Designing a minibinder against a pentapeptide repeat protein

The target is a pentapeptide repeat-containing protein from Paucilactobacillus nenjiangensis, or possibly one domain of it.

Target sequence: MNQATVDKMIVEHEQWLDDHETGNRADFSNLDLSSNSFAYHDLSYAIFDGANLSRADFEDDILNGTSFVGAIMIATDLSYAAMFGTDFQYAELTNAFVDDIYGAGVDFRHCLIDDFEEISQHISDARFDDEV

Starting binder, 65 residues: SELERRVKMQRKQIASFAEYVKTTDVESLGPAIRAFVQAIRKRVPEEIAERLIEEFERAIEEAAQ

Predicted starting complex, target first:
């Protein structure tokens, strides 16, 4: 997607976080956002359901309550992101970069993810599928 | 500068973490707390990291009351 359009949506989202009567809660559902940058922003409660986020950059973001349900997140950079109540159900997180993420109450059920053990050391009360 | 941008974001993350502590049992957040402290130490010079970690510890202690 055009990065200037993404940047405008982020600005409006952050305005909405400050005052729900201004700005607009970002809904990026089902968009092609491959390689777009979201880094160094508060995206709490933004919606990325079903989006293509392959190689997208979320470095140093706040993702509290953000929804990635069914998103394609191949090689997505999530390094140093905050994740409190973040929803990754049905997401594809193959080769995602998760260095030094932190948070609690993150839902990883029904997702494809490589680094179970590392993630559980950084995320309190993470939800995963039962063992196969 | 890049350092100033990182410090600004880390302070926002401290405030956000502290807000979460108000709504949950801080005793369950051990992994998240350790991971955040580690992230701070990796991203800024030690002197700045120690100050941010003190700010963080005070913020979550106060929020847990």
């Amino acid at each position: 997607m055009n990065q200037a359009t993404v940047d405008k949506m982020i600005v409006e989202h952050e305005q909405w976080l400050d005052d729900h009567e201004t700005g607009n809660r970002a809904d990026f559902s089902n968009l092609d956002l491959s390689s777009n940058s979201f880094a160094y922003h508060d995206l709490s409660y933004a919606i990325f359901d079903g989006a293509n986020l392959s190689r997208a950059d979320f470095e140093d973001d706040i993702l509290n309550g953000t929804s990635f349900v069914g998103a394609i997140m191949i090689a997505t950079d999530l390094s140093y992101a905050a994740m409190f109540g973040t929803d990754f159900q049905y997401a594809e997180l193959t080769n995602a970069f998760v260095d030094d993420i932190y948070g609690a109450g993150v839902d990883f059920r029904h997702c494809l993810i490589d680094d179970f053990e590392e993630i559980s050391q950084h995320i309190s009360d993470a939800r995963f599928d039962d063992e196969v | 500068s890049e350092l100033e941008r990182r410090v600004k974001m880390q302070r926002k993350q401290i405030a956000s973490f502290a807000e979460y502590v108000k709504t949950t049992d801080v005793e369950s957040l051990g992994p998240a707390i350790r991971a955040f402290v580690q992230a701070i130490r990796k991203r800024v010079p030690e002197e700045i990291a120690e100050r941010l970690i003190e700010e963080f510890e005070r913020a979550i202690e106060e929020a847990a009351q």

The site is mostly loops and short strands, with a little helix. It mixes the target's aromatic Y40, Y80, F84 and Y102 with its acidic E59, D60 and D100, and the binder meets it with two helices. All structures and outcomes here are model predictions, untested by experiment. Each trial makes substitutions in the binder and is compared with the baseline, the best design so far.

1. A quick pass on K12Y, A35R and F36K predicts much weaker binding. In the baseline, the binder's K12 only grazes the target, while A35 and F36 on helix 2 lie against the target's Y102, with A35 also reaching H122. The variant cannot be placed reliably. Long, charged side chains may fit poorly around Y102, but no single substitution can be blamed.

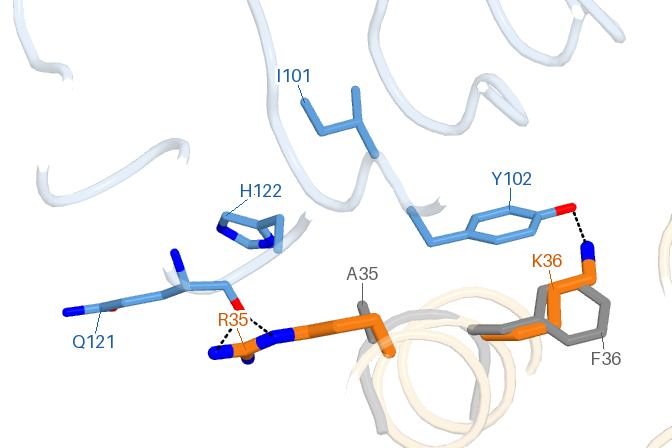
A35R and F36K near the target's Y102 and H122, with old side chains in gray, new ones in orange and target residues in blue. Here and below, any dashes link polar atoms that lie close in one sampled model; only those that persist from model to model count as bonds in the text.

2. Swapping in M9V is expected to leave a weaker binder. Methionine on helix 1 rests against the target's Y40 and I62, whereas valine only brushes Y40 and D60. The short, branched side chain probably lacks the reach to fill this space.

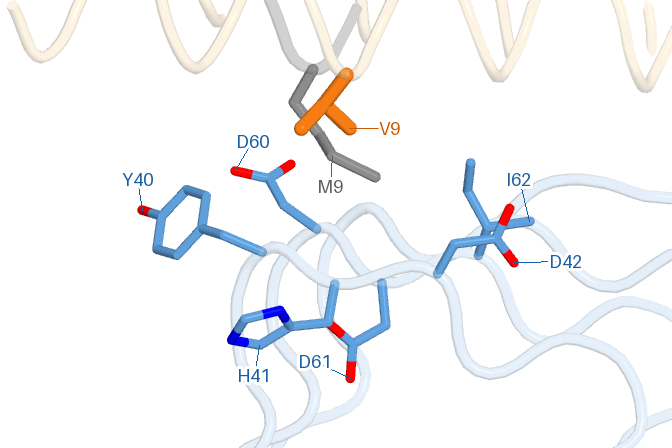
M9V beside the target's Y40, D60 and I62.

3. With R6W, the binder is predicted to bind far less tightly. Tryptophan touches the target's Y40, as arginine does, but the binder's R5 and M9 lose that ring, and its Q13 loses a hydrogen bond to the target's D60 backbone. The bulky indole seems to disturb its neighbours along helix 1.

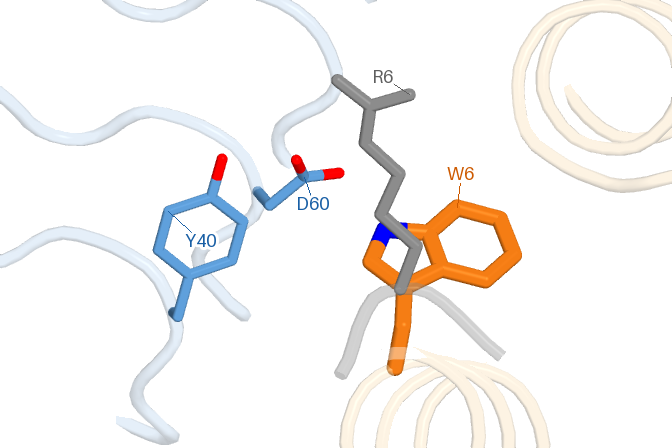
R6W with the target's Y40 and D60.

4. Carrying K8R, K12E and A39K, the modelled complex is more stable, and this becomes the baseline. On helix 2, alanine 39 hardly reaches the target, but lysine forms a salt bridge with the target's D60, hydrogen-bonds to the Y80 backbone and lies along Y80, D100 and Y102. The binder's Q10 and Q13 also gain hydrogen bonds to D60, while R8 and E12 stay peripheral. Lysine suits such an acidic, aromatic patch, though its share of the gain is not isolated.

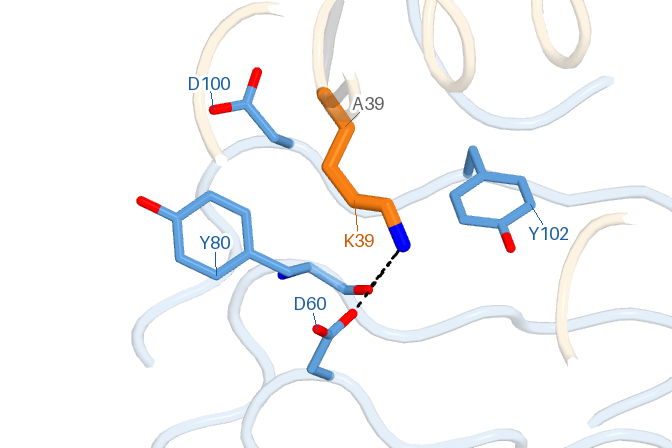
A39K among the target's D60, Y80, D100 and Y102.

5. A first look at R43N predicts a large loss of binding. Arginine on helix 2 forms salt bridges with the target's E59 and D60, hydrogen-bonds to Y40 and leans on Y80. Short, neutral asparagine keeps only Y80. The binder's R6 takes over the polar partners, but apparently cannot compensate.

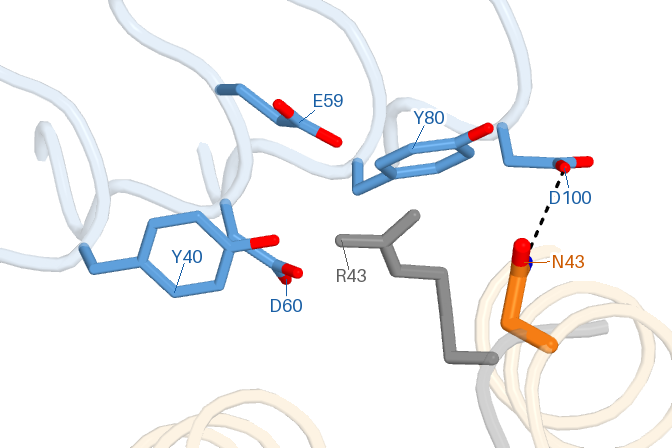
R43N near the target's Y40, E59, D60 and Y80.

6. Swapping in K39F should, by prediction, leave a much weaker binder. The model no longer finds a dependable binding arrangement. Phenylalanine might seem a match for the target's Y80 and Y102, but it cannot supply lysine's salt bridge to D60 or its backbone hydrogen bond, and the rigid ring may fit badly.

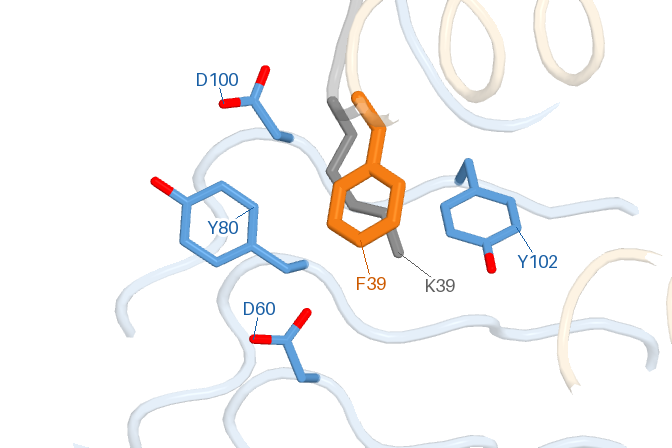
K39F with the target's D60, Y80, D100 and Y102.

7. With R43L, computed binding is far weaker. Like asparagine, leucine retains the target's Y80 and gives up Y40, E59 and D60, with the binder's R6 again stepping in. A polar and a greasy replacement fare alike, suggesting that arginine's charge and reach are what count.

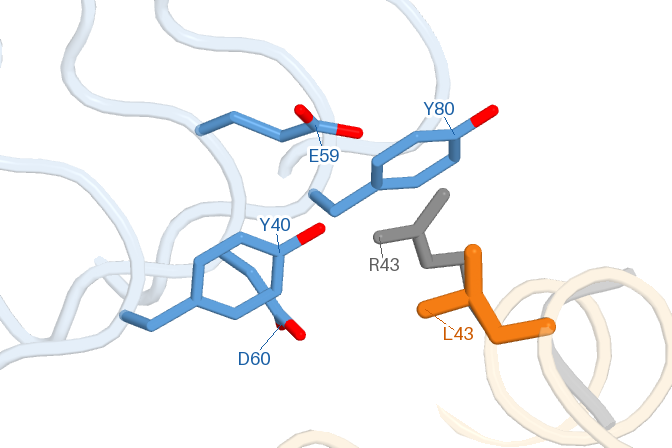
R43L near the target's Y40, E59, D60 and Y80.

8. Carrying P31K, the complex is predicted to be more stable, and the substitution joins the baseline. Proline on helix 2 only skims the target's Q121, H122 and S124. Lysine extends along Q121 and I123 and hydrogen-bonds to the S120 backbone. That added reach is a plausible cause, and removing a proline may also steady the helix.

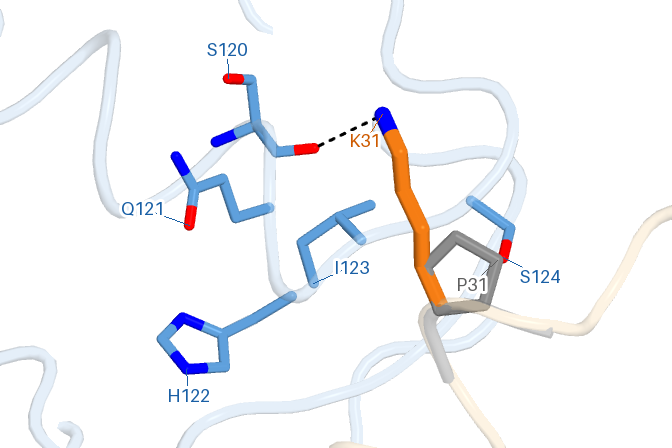
P31K beside the target's S120, Q121 and I123.

9. A quick pass on F17V, A35H and F36I points to much poorer predicted binding. The binder's F17, A35 and F36 all contact the target's Y102, with F17 also meeting F84, and the variant has no trustworthy placement. Removing both rings while enlarging the alanine probably spoils this close fit, though the effects cannot be separated.

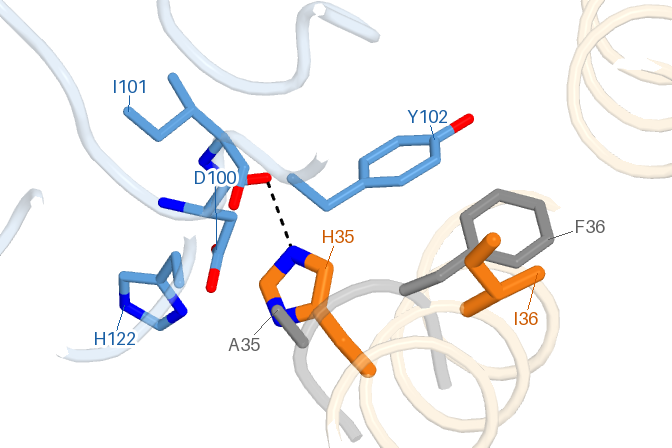
A35H and F36I near the target's Y102 and H122.

10. Swapping in Q10L, A32S and R43K is expected to weaken the binder greatly. Leucine loses glutamine's hydrogen bond to the target's D60, while serine adds one to the G103 backbone. Lysine keeps arginine's links to D60 and Y80 but not to E59 or Y40, and the binder's M9 slips off D60 and I62. Charge alone may be insufficient at position 43, but the other substitutions could also be responsible.

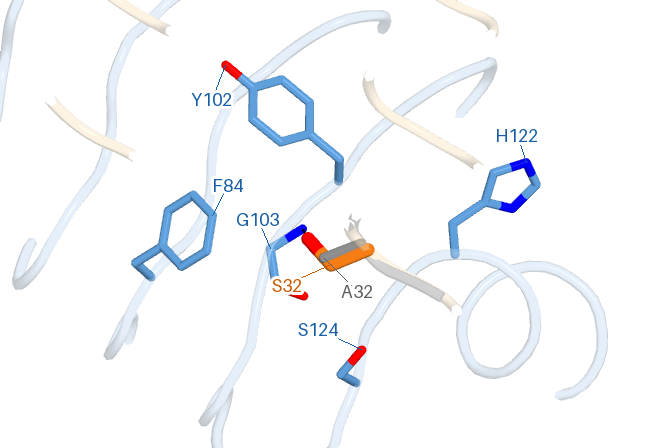
A32S near the target's F84, G103 and S124.

11. With E12L, the binder is predicted to bind more tightly, making this the new baseline. Both side chains merely brush the target's I62 from helix 1, so the contacts do not explain the gain. Removing a negative charge near an acidic target is one possible reason.

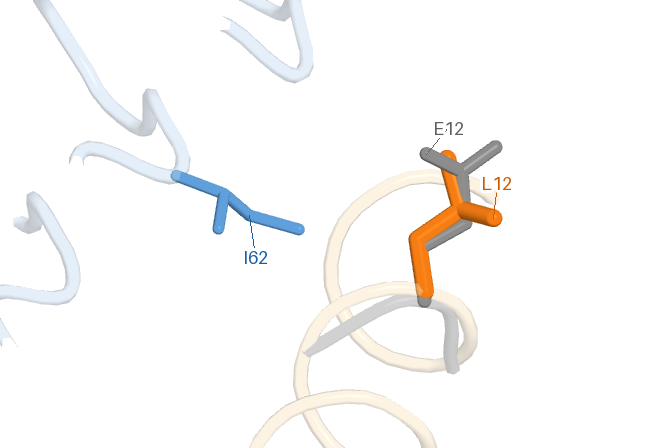
E12L beside the target's I62.

12. Carrying A32D, the modelled complex is far less stable. Alanine on helix 2 sits against the target's G103. Aspartate hydrogen-bonds to S124 but leaves G103, and the binder's Q13, K31 and A35 lose the target's A82, I123 and Y102, respectively. A larger, charged group likely fits this close approach poorly.

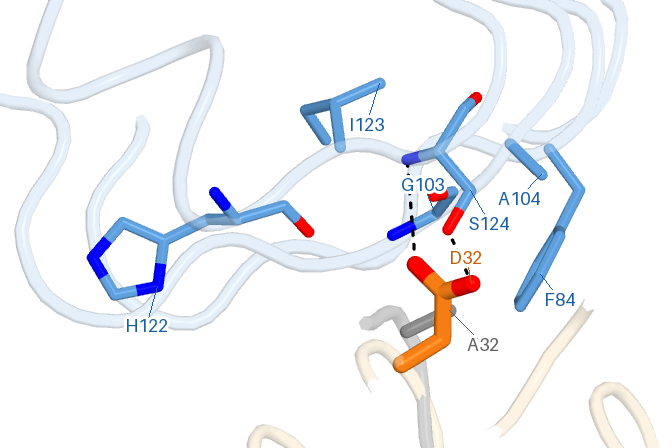
A32D near the target's G103, I123 and S124.

13. A first look at R5M, Y20L and A32S predicts weaker binding. Methionine preserves arginine's contact with the target's Y40, and leucine keeps tyrosine's F84 contact but loses A104. Serine stays against G103, hydrogen-bonds to its backbone and touches F84. Elsewhere, the binder's Q13, S16 and K31 each lose some packing. The cause cannot be pinned on one substitution.

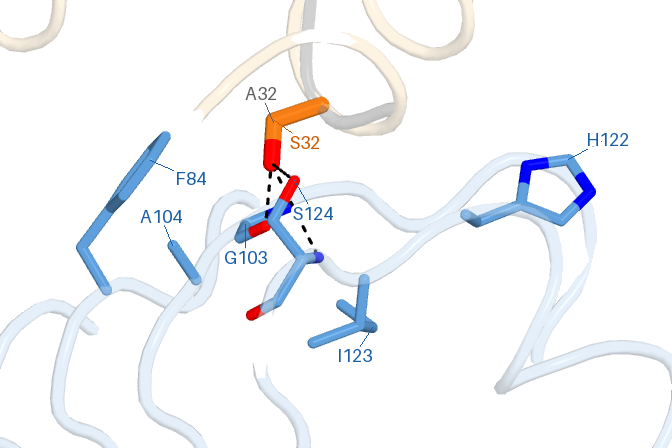
A32S with the target's F84, G103, A104 and S124.

14. Swapping in Y20H is expected to leave an about equally good binder, so the baseline keeps tyrosine. Histidine on helix 1 holds the target's F84 and trades A104 for N64. The binder's K31 shifts from I123 toward H122, A32 loses its backbone bond to S124, and the binder's D25 nears the target's like-charged D125. Gains and losses may roughly cancel, with either ring able to cover F84.

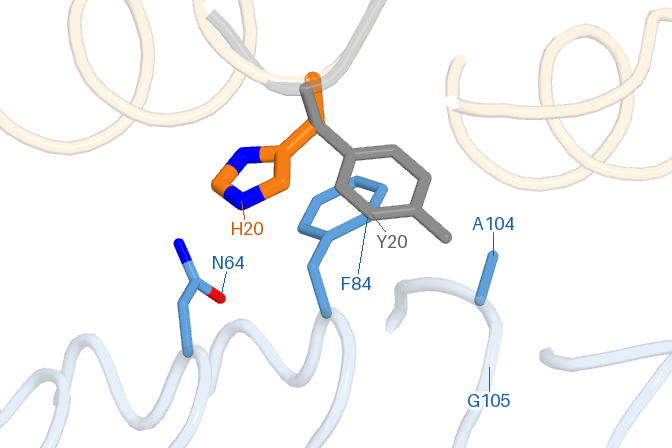
Y20H near the target's N64, F84 and A104.

15. With Q13D, predicted binding is less tight. Glutamine on helix 1 hydrogen-bonds to the target's Y102 and to both the side chain and backbone of D60. Aspartate keeps the Y102 bond but sets a negative charge beside D60, and the binder's Q10 loses its bond there too. Repulsion probably adds to the cost of the missing hydrogen bonds.

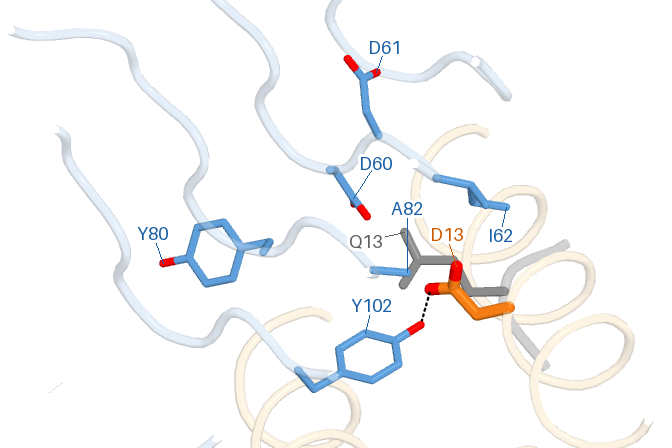
Q13D among the target's D60, I62, A82 and Y102.

16. Carrying K31P, A35I and K39E, the computed complex is much less stable, and its arrangement is uncertain. Proline cannot make lysine's bond to the target's S120, isoleucine adds bulk by Y102 and H122, and glutamate reverses the charge that faces D60 and D100. Any of these could contribute.

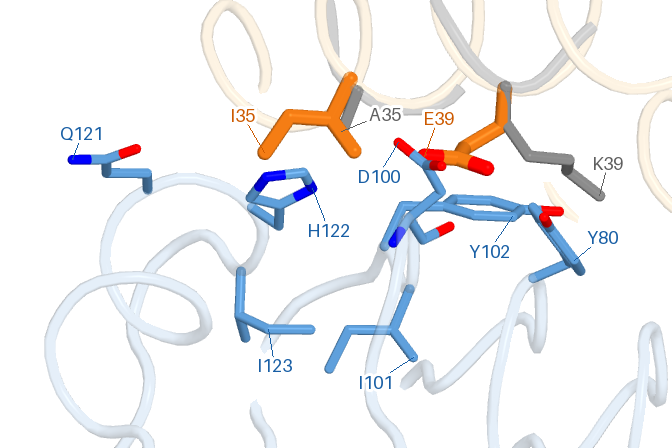
K39E and A35I laid onto the earlier design's pose, near the target's Y80, D100, Y102 and H122.

17. A quick pass on M9H, F36Q and K39F predicts a steep drop in binding, and the model cannot settle on a placement. Polar residues replace the methionine against the target's Y40 and I62 and the phenylalanine against Y102. K39F is very damaging alone in trial 6, so this says little about the other two.

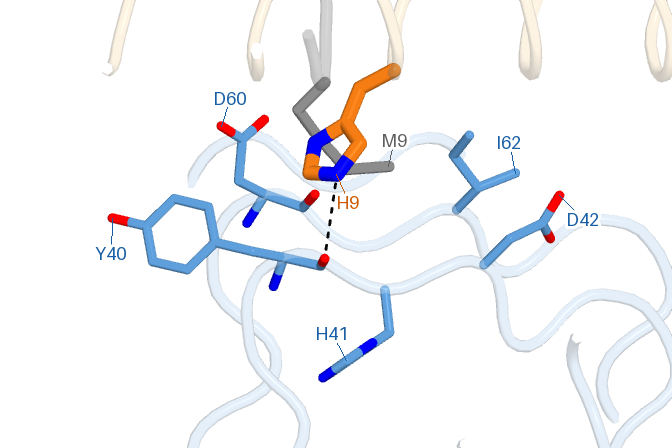
M9H near the target's Y40, D60 and I62.

18. Swapping in L12I should leave predicted binding about the same, and leucine stays. Either residue just grazes the target's I62. The binder's Q13 loses the target's A82 and S16 loses I62, at no clear cost. The exact shape of this hydrophobic side chain seems to matter little.

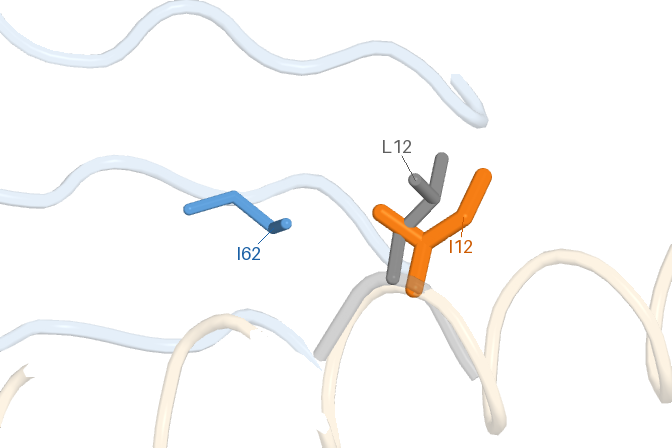
L12I beside the target's I62.

19. With Q13M, the binder is modelled as binding less tightly. Methionine covers the target's D60, I62, A82 and Y102 but makes none of glutamine's hydrogen bonds, and the binder's M9 and S16 lose some packing. Together with Q13D, this suggests the position needs a neutral hydrogen-bond donor.

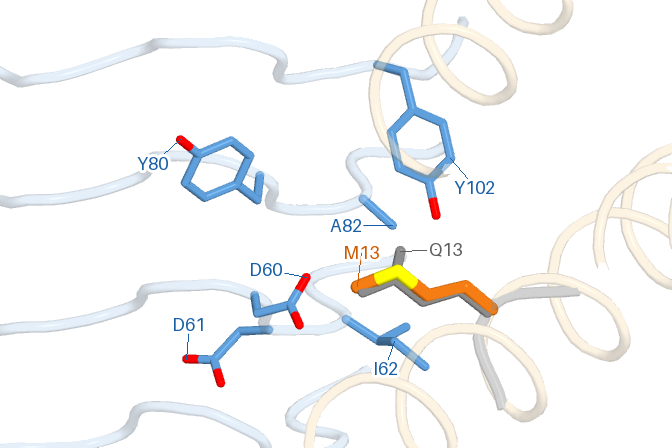
Q13M among the target's D60, I62, A82 and Y102.

The best design is the one from trial 11, which differs from the start by K8R, K12L, P31K and A39K. It is predicted to bind far better than the starting design, and its interface is modelled with confidence.

Final sequence: SELERRVRMQRLQIASFAEYVKTTDVESLGKAIRAFVQKIRKRVPEEIAERLIEEFERAIEEAAQ

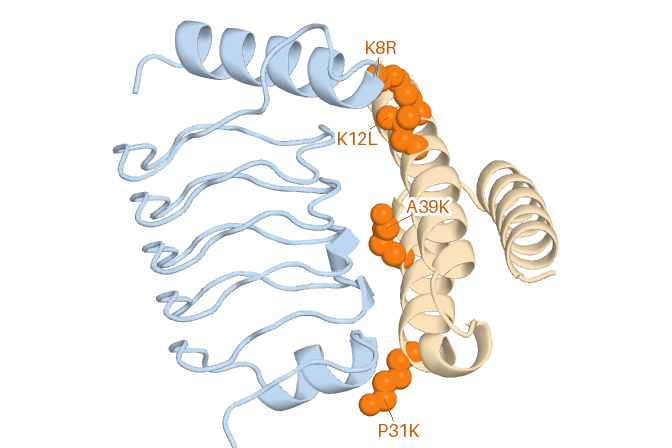
The final complex, with the target in pale blue, the binder in pale orange and side chains that differ from the start as orange spheres.

So what does this target want? The predictions favor long, positive side chains at its acidic patch: the binder's K39 and R43 engage D60, R43 also reaches E59, and K42 pairs with D100. They also favor a neutral donor at binder position 13, where glutamine links the target's D60 and Y102, supported by the binder's Q10.

Around the target's F84, Y102 and G103, the best model uses rings at binder positions 17 and 36 and alanines at 32 and 35, though only position 32 is tested alone. Toward the edges, the predictions favor methionine at 9, lysine at 31, leucine or isoleucine at 12, and tyrosine or histidine at 20. They argue against aspartate at 13 or 32, a greasy substitute at 13, 39 or 43, asparagine at 43, valine at 9 and tryptophan at 6.